The target is the ferrous iron transporter FeoA-like domain-containing protein from bacteria.

Target sequence: MSKFAAAVRSLADLIPGQRARVAAVSGPAASRNRLLEMGLTRGTVIELIRVAPLGDPIELELRGYRLSVRRAEAANVSIESA

Starting binder sequence: MKNKKISLEEYKKYLEEFSKILGIPYPIEDHLEVAKQRLEHGEKLTYKETGENLRNMFEFLIENFDYSKEQIKKVEELLKKLQ

The predicted pose of the binder on its target:
């Protein structure tokens, strides 16, 4: 696989400094709608900025702002190469 | 924009007000956890950084969702306090 994002599969699998593009958001409608409202829409470029020492939450940068979310939610965001 | 430090308590208060004005499920507790860890590692939280973050989020929101004139005015007033 030449695409790094395809090997990782979801936003939750990024490591700090990696960038990816949102491919889709899945999961229950309420959770999915929340993620979309936070800007995790198809085509959005995101970067993982940091992972808290205990592994959760993670801090993302997208659309010029920082967004902190739990890995369980991030796992519902599929990604592709940016 | 002010480069003055913001306390964790003030930071939480601004995030809560932003979320309440717009009626959105902003992940305040996750933001607080990251902020606490930044402070533990010698970083500082500032009014400028907080304000820039919320303004950019606000601009995304108003491009994609409908908000009342009152909500927009209240957010603008909030953001001025963080400049």

All structures and binding effects described here come from computational prediction, not from laboratory measurement.

The swap p.Tyr26Phe appears beneficial to predicted binding, and this variant becomes the reference. In a binder loop, the tyrosine grazes the target's Met38 and Arg66, whereas phenylalanine grazes only Met38. Removing the hydroxyl may suit the nonpolar methionine, although such faint contacts explain little.

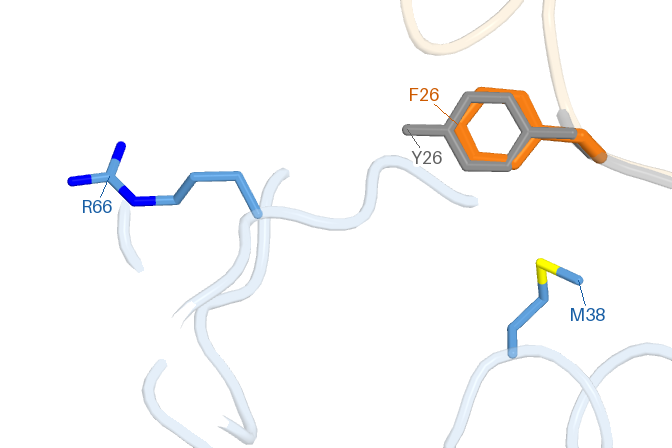
The p.Tyr26Phe swap near target Met38 and Arg66, with the old side chain in gray, the new one in orange and target residues in blue. These views use one predicted model apiece and draw its polar contacts as dashes; the text counts only contacts that most of the models share.

In this model, p.Glu33Asp appears to leave the binder no better or worse at binding the target. Both acids rest against the target's Pro57 from the binder's second helix, but the shorter aspartate loses the salt bridge to target Arg70. That bridge seems dispensable, and the reference keeps glutamate.

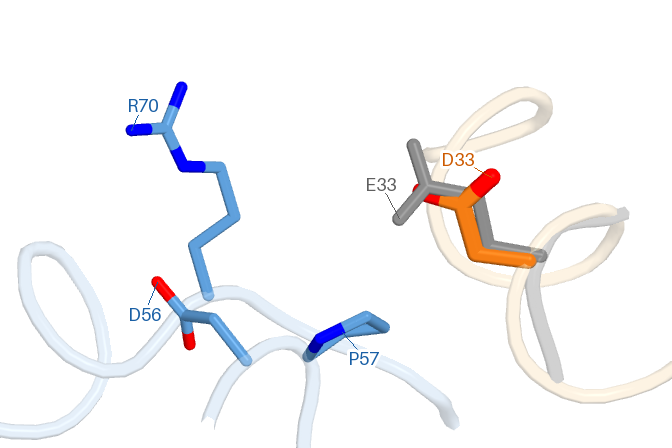
The p.Glu33Asp swap with target Asp56, Pro57 and Arg70.

The predicted effect of p.Leu61Asp on binding is strongly detrimental. At this position in the binder's third helix, either side chain only brushes the target's Glu37, so the contacts do not account for the loss. A new negative charge may be unwelcome beside that glutamate, or may unsettle the binder's own helix.

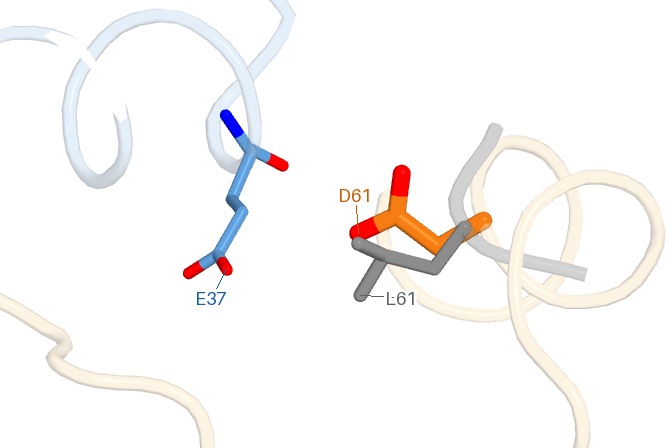
The p.Leu61Asp swap beside target Glu37.

According to the prediction, the p.Asn53Tyr variant binds the target far worse than the reference. Asn53, also in the third helix, lies against target Tyr65 and Arg66 and hydrogen-bonds to the backbone of Arg66. Tyrosine keeps both neighbors but loses the bond, which suggests that a compact amide suits this target strand better than a bulky ring.

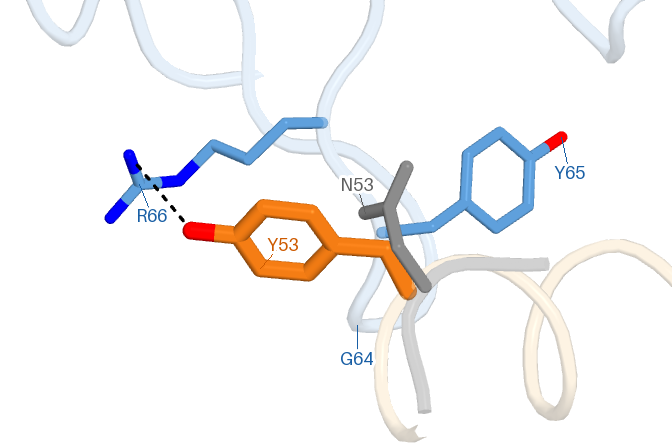
The p.Asn53Tyr swap with target Gly64, Tyr65 and Arg66.

The swap p.Asp30Phe appears highly detrimental to modelled binding. From the second helix, Asp30 meets target Pro57, Ser68, Val69 and Arg70, forming a salt bridge with the arginine. Phenylalanine gives up the bridge and the proline contact. It also removes a negative charge near target Glu73, but any relief from repulsion seems too small to compensate.

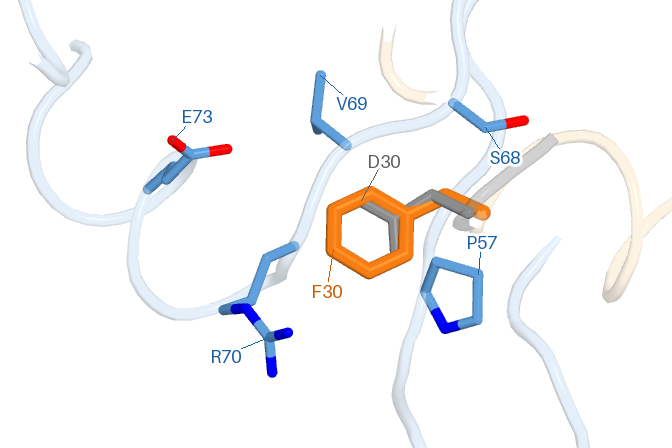
The p.Asp30Phe swap among target Pro57, Ser68, Val69, Arg70 and Glu73.

In this model, p.His31Leu appears to leave the binder much worse at binding the target. Leucine still sits against target Leu67 and Ser68, but it cannot reproduce the histidine's hydrogen bond to the Ser68 backbone. The neighboring binder residue, Asp30, also loses touch with target Val69. Nonpolar packing alone is probably insufficient along this strand.

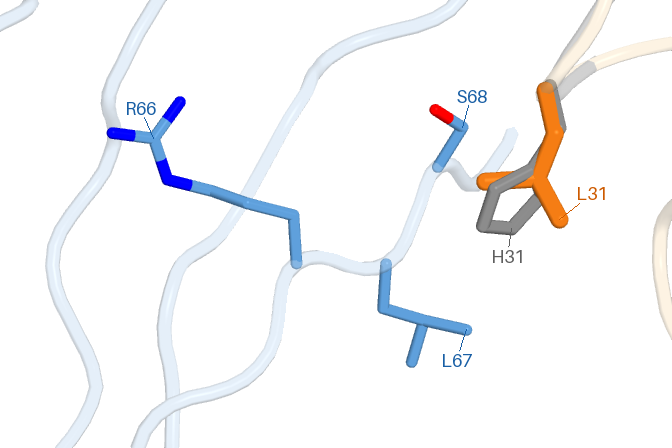
The p.His31Leu swap with target Arg66, Leu67 and Ser68.

The predicted effect of p.Leu61Ala on binding is neutral, so the reference stands. Alanine has no lasting target contact in place of the leucine's light touch on Glu37. Elsewhere, binder Phe65 gains target Leu36, while binder Pro27 loses target Leu67. Since leucine can be trimmed away, the earlier penalty for aspartate probably reflects what that residue introduces.

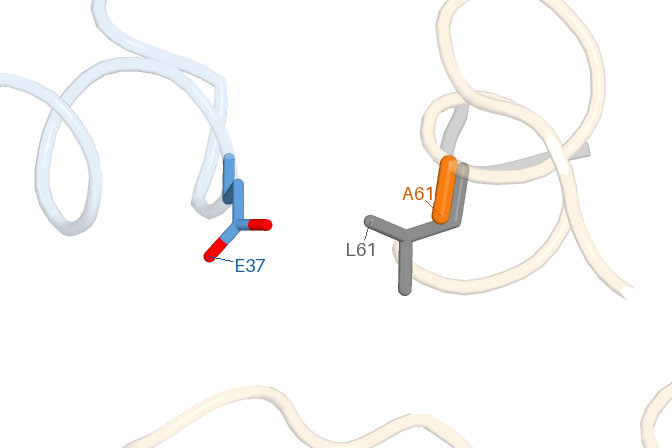
The p.Leu61Ala swap near target Glu37.

According to the prediction, the p.Leu61Tyr variant binds less well than the reference. Tyrosine turns the faint contact with target Glu37 into a hydrogen bond to its backbone, and binder Phe60 gains target Tyr65, but binder Glu33 loses its bridge to Arg70. These changes offer no clear explanation. Taken together, the swaps at position 61 suggest a preference for nonpolar side chains of modest size.

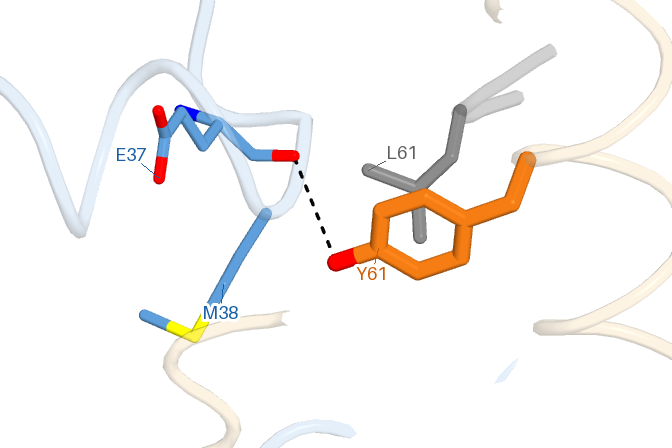
The p.Leu61Tyr swap with target Glu37 and Met38.

The combination p.Phe60Arg + p.Phe65Val appears severely detrimental to predicted binding. In the reference, the binder's Phe60 extends from the third helix onto target Gly39, Thr41 and Arg63, and its Phe65, in the following loop, rests on target Glu37. The variant cannot be placed reliably on the target, so its contacts are unknown. Losing two rings and adding a positive charge near Arg63 could both contribute, but the swaps cannot be judged separately.

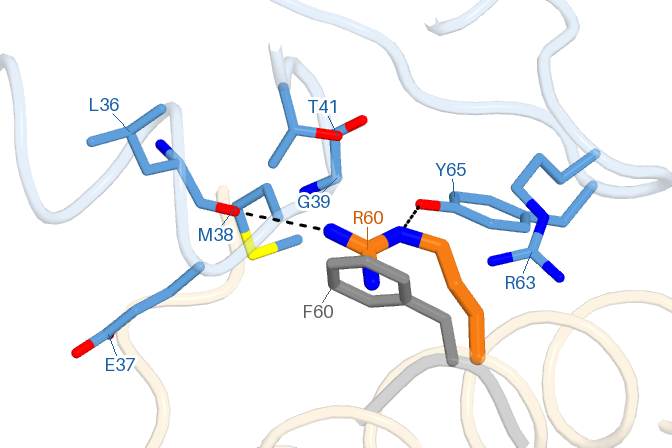
The p.Phe60Arg swap with target residues including Gly39, Thr41, Arg63 and Tyr65.

In this model, p.Glu33Lys + p.Phe60Leu appears to leave the binder far worse at binding the target. Again, no dependable binding arrangement emerges. Lysine reverses a charge that paired with target Arg70, and leucine replaces the ring lying over target Gly39, Thr41 and Arg63. This variant alone does not show which swap matters more.

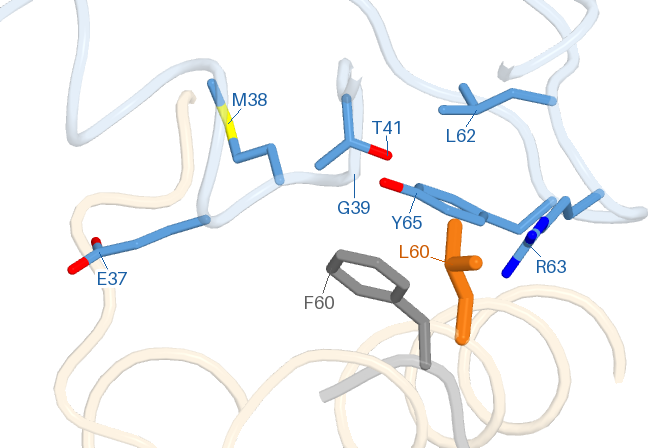
The p.Phe60Leu swap with target residues including Gly39, Thr41, Arg63 and Tyr65.

The predicted effect of p.Glu43Tyr on binding is detrimental. This binder loop glutamate forms a salt bridge with target Arg50, whereas tyrosine finds no stable partner. The binder's Glu33 also loses its bridge to Arg70, and its Val34 loses target Glu59. New contacts from binder Asp30, His41 and Phe60 do not make up the difference. The acid may be useful because the binder's own Arg38 also lies near target Arg50, where like charges would repel.

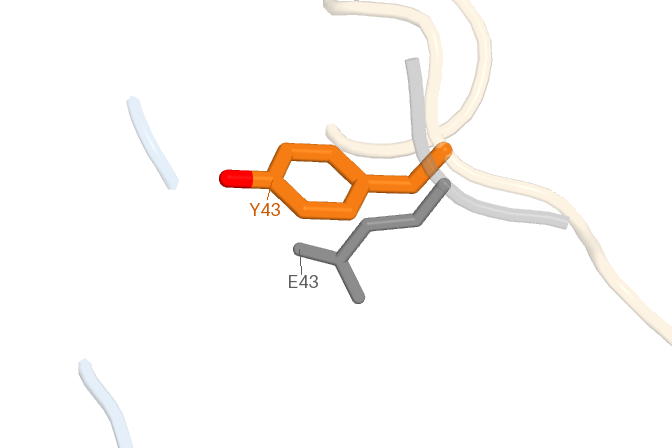
The p.Glu43Tyr swap, with the old binder laid onto the new pose and no target residue close enough to be drawn.

According to the prediction, the p.His31Asp variant binds more weakly than the reference. Aspartate only skims target Ser68, losing both the backbone hydrogen bond and the packing against Leu67, and binder Asp30 again loses target Val69. The penalty is smaller than with leucine, but both results suggest that histidine supplies a useful combination of shape and hydrogen bonding.

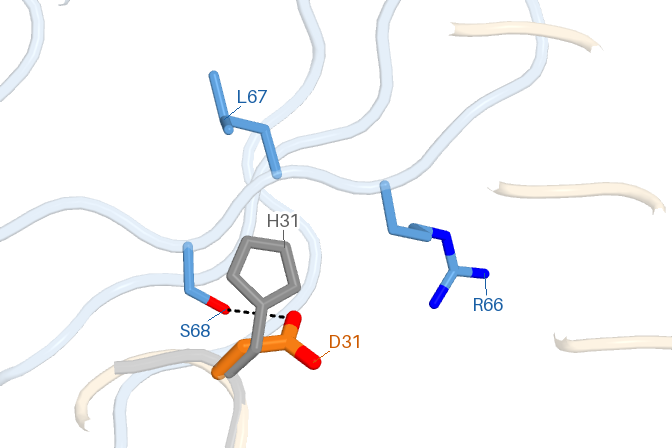
The p.His31Asp swap with target Arg66, Leu67 and Ser68.

On its own, p.Phe60Leu appears strongly detrimental to modelled binding. Leucine retains target Arg63 and reaches Tyr65, but leaves Gly39 and Thr41. Elsewhere, binder Asn56 loses target Tyr65, and target Arg70 exchanges its bridge with Glu33 for a backbone hydrogen bond with Asp30. A flat ring probably covers the exposed backbone at Gly39 better than a branched chain does. This swap could by itself explain much of the loss seen when it is paired with p.Glu33Lys.

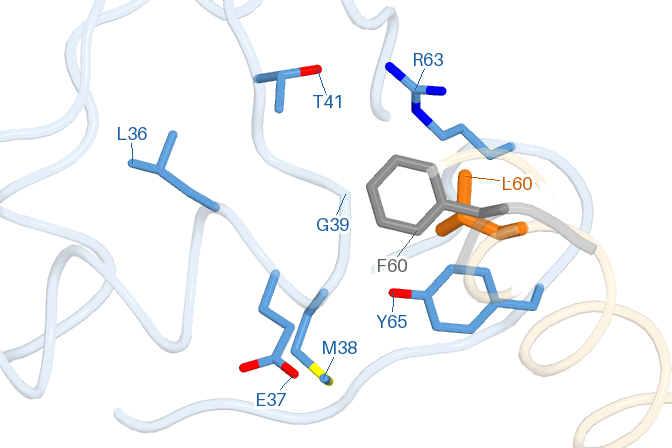
The single p.Phe60Leu swap with target residues including Met38, Gly39, Thr41, Arg63 and Tyr65.

In this model, p.Lys20Glu + p.Val34Met appears to leave the binder better at binding the target, and both swaps enter the reference. Position 20, in the first helix, has no persistent target contact with either side chain. In the second helix, Val34 meets target Pro57 and Glu59, while the longer, flexible methionine also reaches Arg50 and Ile58. Broader packing is a plausible cause, but neither swap is tested alone, and the charge reversal may also contribute.

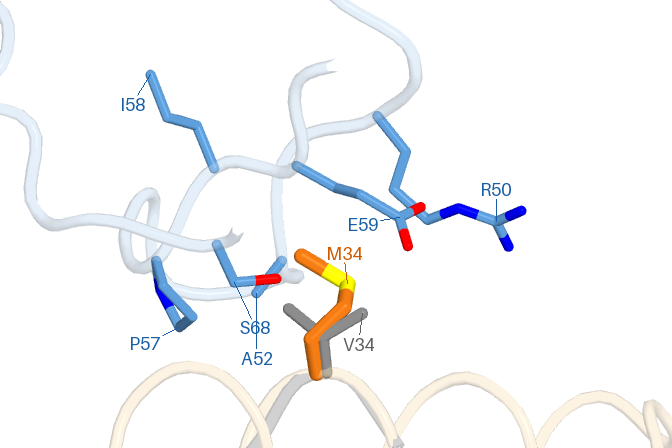
The p.Val34Met swap with target residues including Arg50, Pro57, Ile58 and Glu59.

The predicted effect of p.Met57Val on binding is favorable, making this variant the reference. Both side chains contact target Tyr65 from the third helix, so the visible differences lie elsewhere. Binder Pro25 gains target Glu37, Phe26 takes over from Pro27 against target Met38, and Asp30 gains a hydrogen bond to the Arg70 backbone. Meanwhile, Asp30 loses target Pro57 and Glu33 loses its salt bridge. The smaller valine may allow the binder to settle into a better fit.

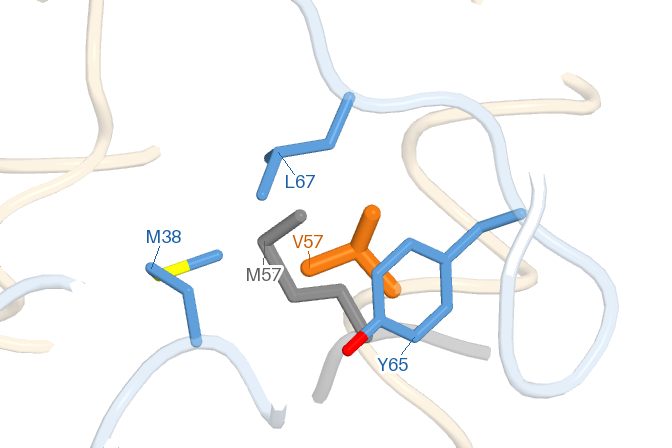
The p.Met57Val swap with target Met38, Tyr65 and Leu67.

According to the prediction, the p.Asn56Leu variant binds about as well as the reference, which is retained. Asn56, in the third helix, touches target Gly64 and Tyr65 and hydrogen-bonds to the Gly64 backbone. Leucine keeps only the Tyr65 contact. Either this bond contributes little, or nonpolar packing against the ring offsets its loss.

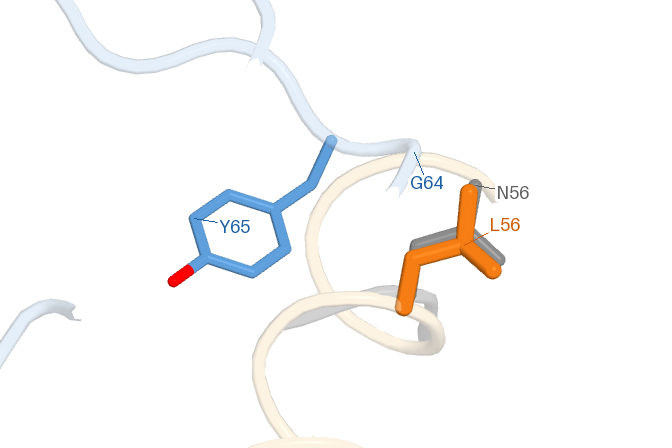
The p.Asn56Leu swap with target Gly64 and Tyr65.

The best design overall carries p.Lys20Glu + p.Tyr26Phe + p.Val34Met + p.Met57Val. It is predicted to bind far better than the starting design, and its interface is modelled with confidence.

Final binder sequence: MKNKKISLEEYKKYLEEFSEILGIPFPIEDHLEMAKQRLEHGEKLTYKETGENLRNVFEFLIENFDYSKEQIKKVEELLKKLQ

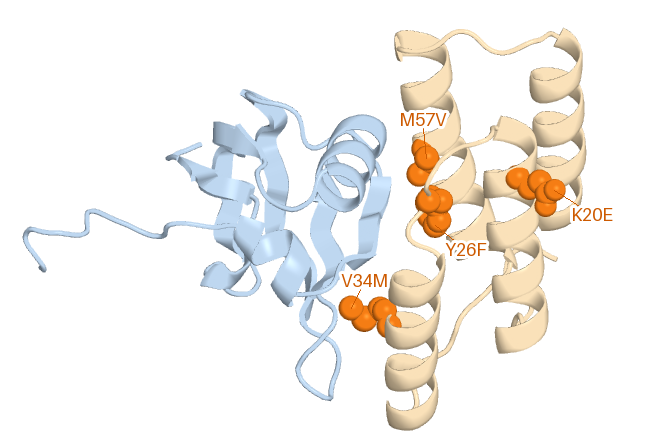
The final complex, with the target in pale blue, the binder in pale orange and the side chains that differ from the start as orange spheres.

The predictions favor a binder that combines well-placed polar groups with closely fitted nonpolar side chains. The main polar anchors are the binder's Asp30, paired with target Arg70, and its His31 and Asn53, bonded to the backbones of target Ser68 and Arg66. An acid at binder position 43, facing target Arg50, is also preferred. For packing, the model favors phenylalanine at binder position 60 over target Gly39 and Arg63, phenylalanine at 26 beside target Met38, and a compact valine at 57 against target Tyr65. Methionine at 34, spanning target Arg50 and Pro57 to Glu59, is supported only together with glutamate at 20.

There is more latitude at binder position 33, which accepts either acid, at 56, which accepts leucine, and at 61, which accepts alanine. The predictions disfavor replacing the polar anchors with hydrophobic or aromatic residues, shortening His31 to aspartate, giving up the ring at 60, and placing aspartate or tyrosine at 61 beside target Glu37.